User: The target is tail completion protein gp17 from Massilia.

Target sequence: MESMVTAALAALVGGRVYFDVPLAPLVRPLIVIRALGGTPITFLDGSAPAKEITRVEVAVWGSTRIEASNLGKQVEDTLRATTALQTTVFSGRSATVDSATDSRLTVQQFEFFV

Starting minibinder: MSIEDMTIEELDRELSRLWRKMLKIMMALDDADEDDGEERKALRREHARLKEEYAALEARRRELA

Folding the sequences together gives this model.
């Protein structure tokens, strides 16, 4: 899952895609991804495919509010277009707000079936 | 409310809040003047505190999963 997501999003941010914590230098725009705990979906017949639902939270940091918002839309569109991920949007996009300074961060949750 | 009483939904909400807060502190550190030692020290202390809280909640979440 992680390599597919990184490959899908890399072109949007010049390869600056990180998991959990971004690495210095913090060149913007950049994307940080946190995986929430995944729970395998299996049917009781014991023959279910070896795929699971994986939830992630994607944080986009732009140089401006508009860049973060536009890039957030591009992330959603790109992940939906990446058919191998079988993406579901788990939450709407939201700017993290404290007035003006934190609006450069757009966060959204997704589910993948991989 | 103590960690032991939290549901998975409450844990996920708090983990998301803590993670976003740590990211904001990292950006504040990146924006801070390198000569402003007191501001940077305060930000690093807060980041370390949040990291410990995040780890505790994440461990509890894993127990419930």
């Amino acid at each position: 899952m992680e390599s597919m997501v990184t490959a899908a999003l890399a072109a949007l941010v010049g390869g600056r895609v990180y998991f959990d914590v971004p690495l210095a230098p913090l060149v913007r725009p950049l994307i940080v991804i946190r995986a929430l705990g995944g729970t395998p979906i299996t049917f009781l017949d014991g023959s279910a495919p070896a795929k699971e639902i994986t939830r992630v939270e994607v944080a986009v940091w732009g140089s401006t509010r508009i860049e973060a918002s536009n890039l957030g839309k591009q992330v959603e569109d790109t992940l939906r277009a990446t058919t191998a991920l079988q993406t579901t949007v788990f939450s709407g996009r939201s700017a993290t707000v404290d007035s003006a300074t934190d609006s450069r961060l757009t966060v959204q949750q997704f589910e993948f079936f991989v | 409310m103590s960690i032991e009483d939290m549901t998975i939904e409450e844990l996920d909400r708090e983990l998301s809040r803590l993670w976003r807060k740590m990211l904001k502190i990292m950006m504040a550190l990146d924006d801070a003047d390198e000569d402003d030692g007191e501001e940077r020290k305060a930000l690093r202390r807060e980041h370390a505190r949040l990291k410990e809280e995040y780890a505790a909640l994440e461990a509890r979440r894993r127990e419930l999963a």

Model: All structures and effects of sequence changes discussed here are inferred from computer predictions, not measured.

User: The first trial makes Arg20→Val and Met27→Tyr in the binder. Arg20 rests on the target's Val107, and Met27 on its Leu26, Arg28 and Trp61. What happens to affinity?

Model: Predicted affinity falls sharply, and no reliable pose emerges. A rigid tyrosine ring may fit poorly where flexible methionine lies, but either edit could be responsible. The starting design remains the baseline.

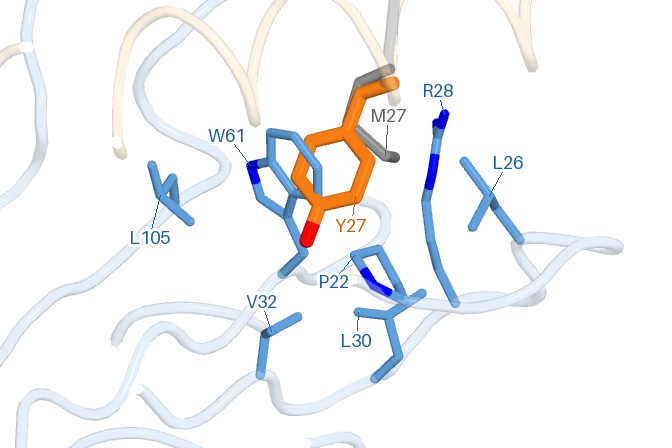
Met27→Tyr overlaid on the baseline pose near target Leu26, Arg28 and Trp61, with the old side chain gray, the new one orange and target residues blue. These views use one predicted model apiece and draw its polar contacts as dashes; a bond that most other predictions lack is treated as absent in the text.

User: Is Leu15→Gln with Met27→Arg favourable? Leu15 only grazes target Arg34, while Met27 lies against target Leu26, Arg28 and Trp61.

Model: No, the pair is predicted to be very unfavourable, with no dependable placement. Arg27 would bring positive charge beside target Arg28, a plausible cause, though Gln15 may contribute.

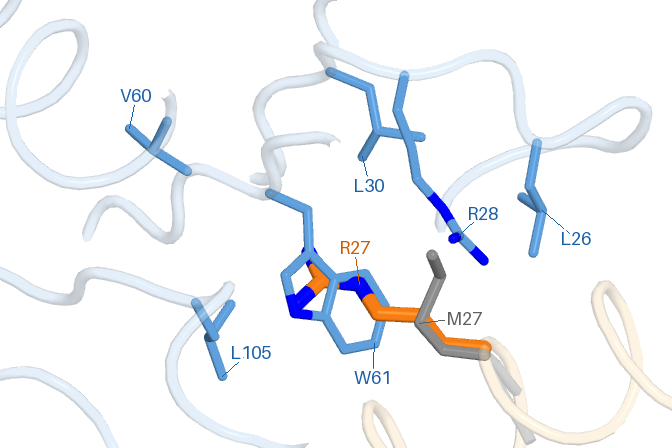
Met27→Arg overlaid on the baseline pose near target Leu26, Arg28 and Trp61.

User: How does Trp19→Arg, Arg20→His and Lys24→Asn rank against the baseline? Trp19 hydrogen-bonds to the target's Asp20 backbone and covers its Val32, Ile33, Arg34, Glu57 and Ala59. Arg20 meets target Val107, and Lys24 touches target Thr96 and forms a salt bridge with Asp102.

Model: Far below it in the prediction, without a trustworthy pose. Losing tryptophan's broad contact with the target's strands is a likely cause, but the three edits cannot be separated.

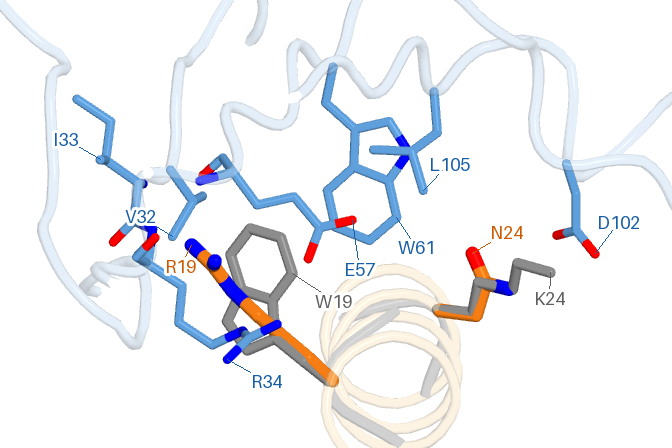
Trp19→Arg and Lys24→Asn overlaid on the baseline pose near target Val32, Arg34, Glu57 and Asp102.

User: What does Trp19→Gln alone do to affinity, replacing the ring that lies over those strands?

Model: Computed affinity drops steeply, and the binder finds no convincing position. This isolates Trp19 as important. Glutamine can donate a hydrogen bond, but presumably cannot replace the large, flat packing surface.

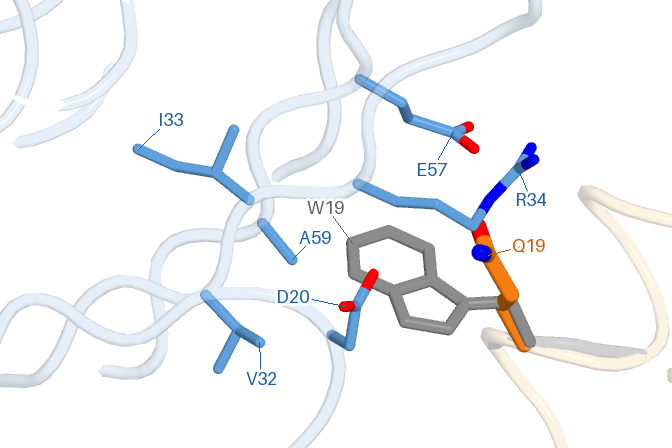
Trp19→Gln overlaid on the baseline pose near target Asp20, Val32, Arg34 and Glu57.

User: Are Lys24→Phe and Asp30→Arg favourable together? Lys24 pairs with target Asp102, while Asp30 touches target Leu26 and pairs with Arg28.

Model: No, they are predicted to be unfavourable. Phe24 contacts target Thr96, Ser99 and Leu105. Arg30 hydrogen-bonds to the target's Leu26 backbone but sits near its Arg28, and binder Leu23 loses target Trp61. Turning attraction into repulsion at Arg28 may explain part of the decline.

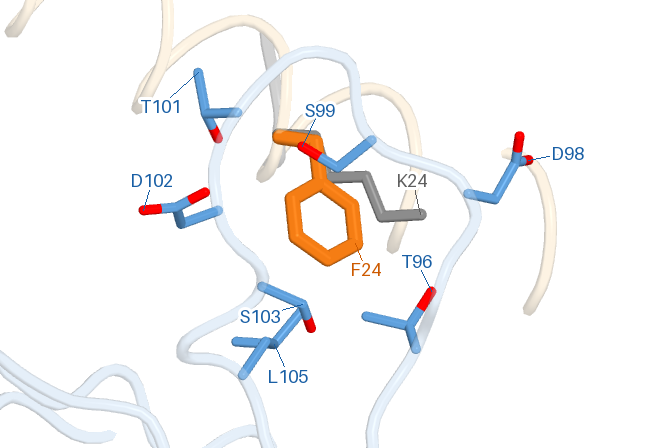
Lys24→Phe among target Thr96, Ser99, Asp102 and Leu105.

User: Where does Leu23→Lys with Met27→Leu rank? Leu23 nestles against target Pro22, Val32 and Trp61, and Met27 shares that Trp61.

Model: Below the baseline, by prediction. The binder adopts a different pose, with Lys23 on target Thr39 and Ile41 and Leu27 making no lasting contact. The original nonpolar patch probably suits a charged lysine poorly, although leucine's different shape could also matter.

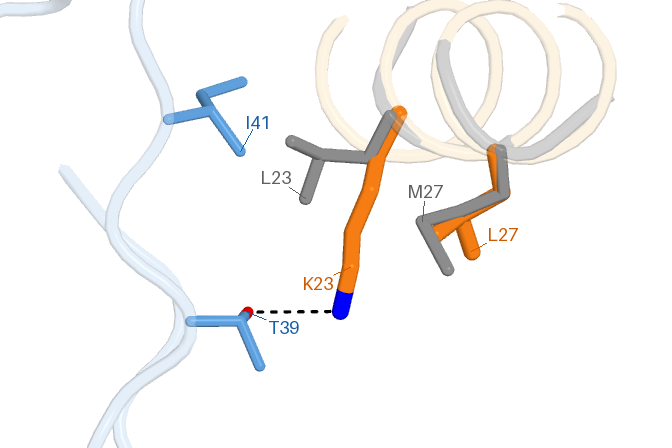
Leu23→Lys and Met27→Leu, with the old binder overlaid on the new pose near target Thr39 and Ile41.

User: Evaluate Leu15→Ala with Lys24→Tyr. Leu15 skims target Arg34, and Lys24 contacts target Thr96 and Asp102.

Model: There is no discernible effect on predicted affinity, so the baseline stays. Ala15 still skims Arg34, Tyr24 leans on Asp102 without a salt bridge, and binder Met27 gains target Arg104. Neither the leucine's bulk nor the lysine's charge appears essential.

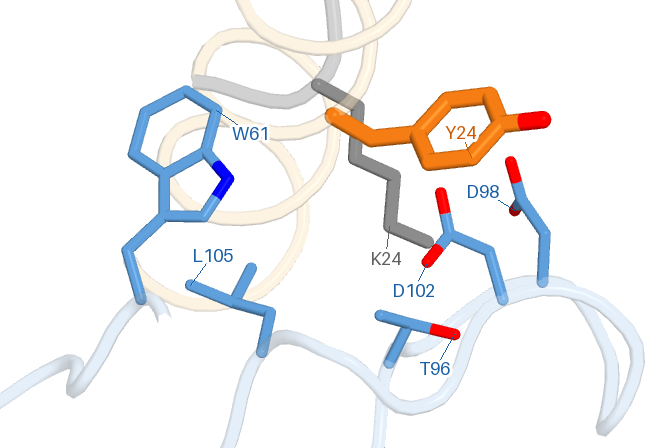
Lys24→Tyr near target Trp61, Asp102 and Leu105.

User: Is the combination of Leu15→Lys, Ser16→Gly and Leu23→Tyr favourable? Leu15 is at the edge of target Arg34, Ser16 hydrogen-bonds to target Glu57, and Leu23 sits on target Pro22, Val32 and Trp61.

Model: No, it is predicted to be strongly unfavourable, and the pose is uncertain. Glycine removes a hydrogen-bonding group and tends to loosen helices, tyrosine may crowd leucine's site, and lysine adds charge near Arg34. Any of these could contribute.

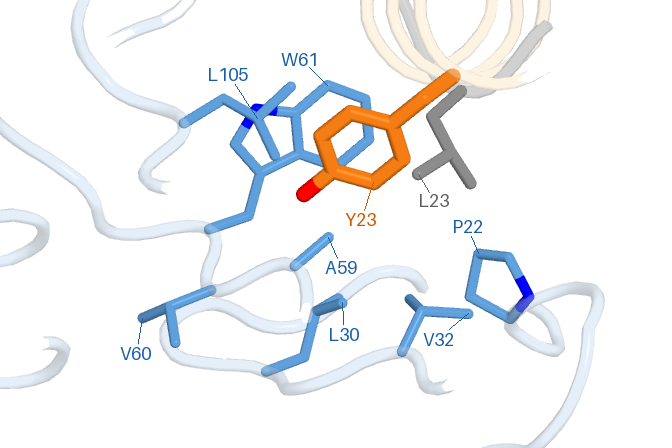
Leu23→Tyr overlaid on the baseline pose near target Pro22, Val32 and Trp61.

User: How does Lys24→Ile with Asp30→Asn rank? The old residues form salt bridges with target Asp102 and Arg28, respectively.

Model: Above the baseline in the prediction, so both edits carry forward. Ile24 packs against target Trp61 and Leu105, while Asn30 keeps touching target Leu26 and hydrogen-bonds to its backbone. Both salt bridges go, as does one from binder Asp31 to target Arg104. Nonpolar packing and a neutral hydrogen bond seem to outweigh those losses, though each edit's share is unknown.

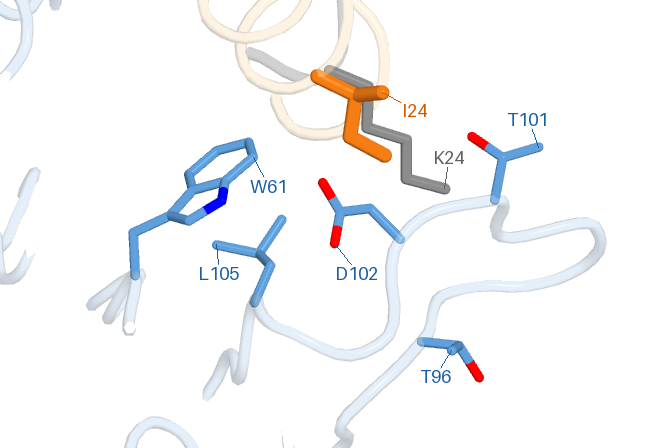
Lys24→Ile near target Trp61, Asp102 and Leu105.

User: What is the effect of Met27→Lys alone? Met27 still lies against target Leu26, Arg28 and Trp61.

Model: Predicted affinity decreases greatly, and no credible pose remains. Lysine is similarly long and flexible, so its charge is the likely problem, placed against nonpolar side chains and beside positive Arg28.

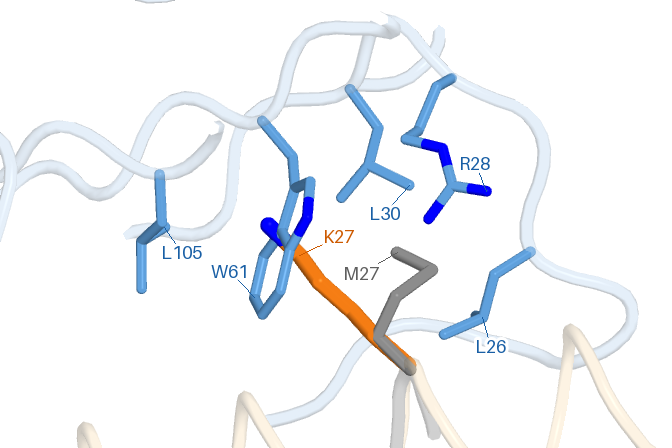
Met27→Lys overlaid on the baseline pose near target Leu26, Arg28 and Trp61.

User: Is Trp19→Phe with Arg20→Asn favourable? Trp19 spans the target's strands and bonds to its Asp20 backbone. In this baseline, Arg20 touches target Val107 and forms a salt bridge with Glu57.

Model: No, the computed result is much worse. Phe19 contacts target Asp20, Val21, Val32 and Arg34, but loses the hydrogen bond along with Ile33, Glu57 and Ala59. Asn20 only brushes target Glu57, Ala59, Leu105 and Val107. A smaller ring lacking tryptophan's NH seems a poor substitute, though Asn20 may share the blame.

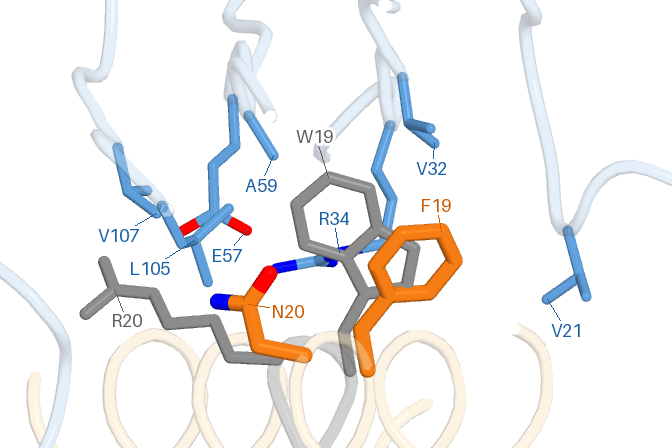
Trp19→Phe and Arg20→Asn near target Val21, Val32, Arg34, Glu57 and Val107.

User: Where does Tyr54→Phe rank? Tyr54, on the binder's second helix, packs against target Arg34 and hydrogen-bonds to it.

Model: It is predicted to rank higher and becomes the baseline. Phe54 keeps the packing, and binder Ser16 now hydrogen-bonds to Arg34. Binder Asp31 regains target Arg104, while Leu23 loses target Trp61. Removing the hydroxyl may free Arg34 to pair with the serine.

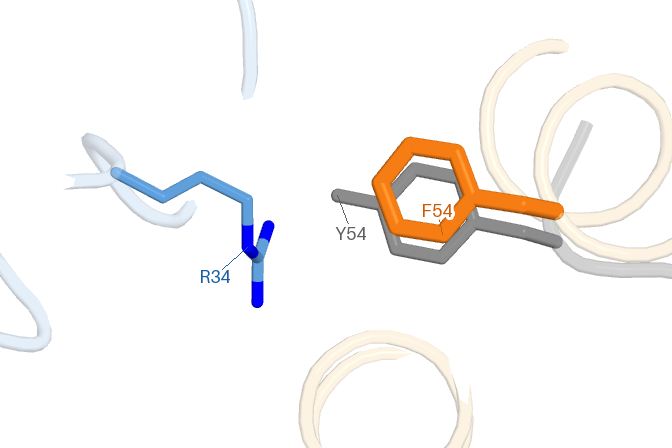
Tyr54→Phe beside target Arg34.

User: Evaluate Ile24→Thr with Met27→Val. Ile24 contacts target Trp61 and Leu105, and Met27 contacts target Leu26, Arg28 and Trp61.

Model: Modelled affinity falls a long way. Thr24 hardly reaches target Ser99 and Leu105, and Val27 keeps only Trp61. Binder Lys21 newly touches target Asp98, and binder Arg61 bonds to the target's Gly37 backbone. These gains apparently cannot offset the packing lost with two smaller side chains.

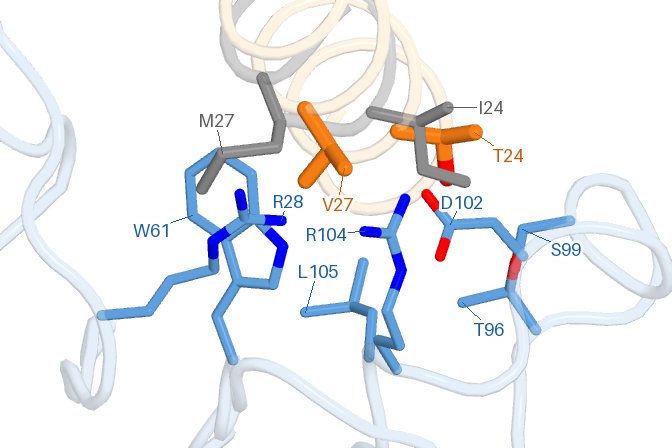
Ile24→Thr and Met27→Val near target Arg28, Trp61, Ser99 and Leu105.

User: Is Phe54→Val favourable, given that the ring rests on target Arg34?

Model: No, it is predicted to be unfavourable. Val54 has no persistent target contact, and binder Ser16 loses its bond to Arg34. The ring probably supports the arginine in a way that valine is too short to match.

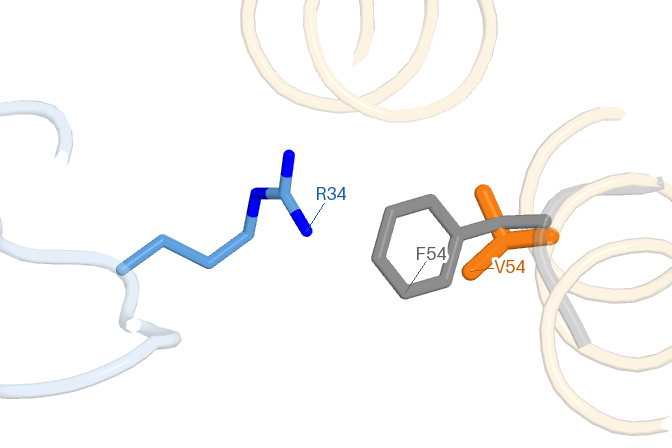
Phe54→Val beside target Arg34.

User: How does Arg20→Thr, Met22→Gln and Met26→Ala rank? Arg20 contacts target Glu57 and Val107, Met22 has no regular partner, and Met26 lies on target Val21 and Pro22.

Model: Level with the baseline in the prediction, so none is adopted. Thr20 meets target Val97, Gln22 meets target Val21, and Ala26 retains only faint contact. Binder Leu23 trades target Pro22 for Val21, Asn30 gains target Ala24, and Asp31 loses target Arg104. Gains and losses may cancel, and Arg20's salt bridge looks dispensable.

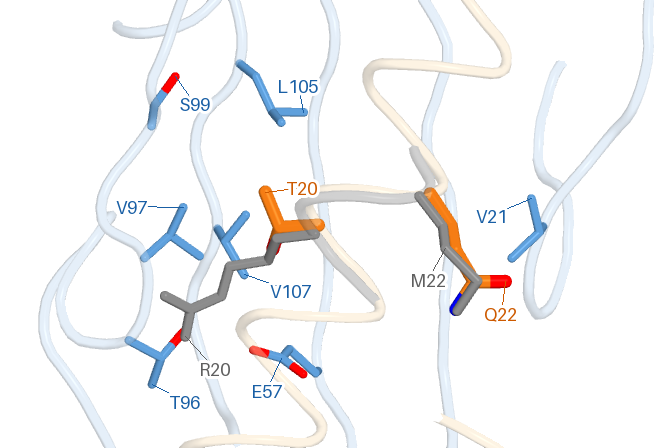
Arg20→Thr and Met22→Gln near target Val21, Glu57, Val97 and Val107.

User: What do Ser2→Pro, Arg20→Thr and Glu39→Arg do to affinity? Arg20 pairs with target Glu57 and touches Val107, while the other two make no sustained target contact.

Model: Predicted affinity increases, and all three are kept. Thr20 settles on target Val97. Binder Arg17 now touches Val97 too and forms a salt bridge with target Asp98, while binder Lys21 reaches target Ala100. The shorter threonine may let this target loop approach. However, Thr20 also appears in the previous, neutral trial, so it cannot take sole credit. Pro2 and Arg39 stay off the interface, and contacts do not explain any effect they have.

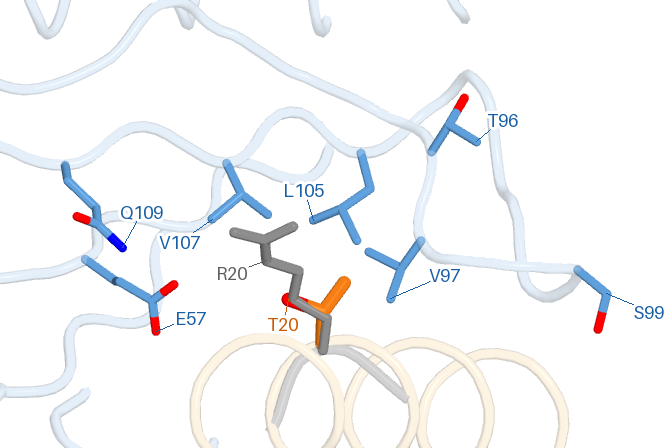
Arg20→Thr near target Glu57, Val97 and Val107.

User: Which design is best overall, and what does this target want?

Model: The best carries Ser2→Pro, Arg20→Thr, Lys24→Ile, Asp30→Asn, Glu39→Arg and Tyr54→Phe. It is predicted to bind far better than the start, with a confidently modelled interface.

Its sequence: MPIEDMTIEELDRELSRLWTKMLIIMMALNDADEDDGERRKALRREHARLKEEFAALEARRRELA

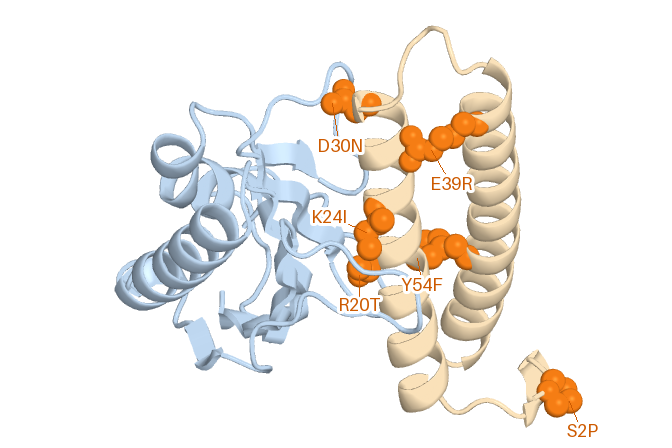
The whole final complex, with the target pale blue, the binder pale orange and side chains that differ from the start as orange spheres.

The predictions favor a mostly nonpolar face on the binder's first helix. Trp19 covers the target's strands and bonds to its Asp20 backbone, Leu23 meets target Pro22 and Val32, and Met27 lies against target Leu26, Arg28 and Trp61. Every variant replacing one of these three fares worse, though only positions 19 and 27 are tested alone. Ile24 extends this face to target Trp61 and Leu105.

Around it, the favored design uses small or polar side chains: Ser16 bonding to target Arg34 and Glu57, Thr20 on target Val97, and neutral Asn30 at the target's Leu26 backbone. Binder Arg17 pairs with target Asp98, and Asp31 with target Arg28 and Arg104. On the second helix, position 54 does best with a plain aromatic ring against target Arg34.

The predictions argue against shrinking the central side chains, dropping the ring at 54, or placing positive charge on the nonpolar patch or beside target Arg28. They also suggest that a salt bridge is worth giving up when good packing or a backbone hydrogen bond can take its place.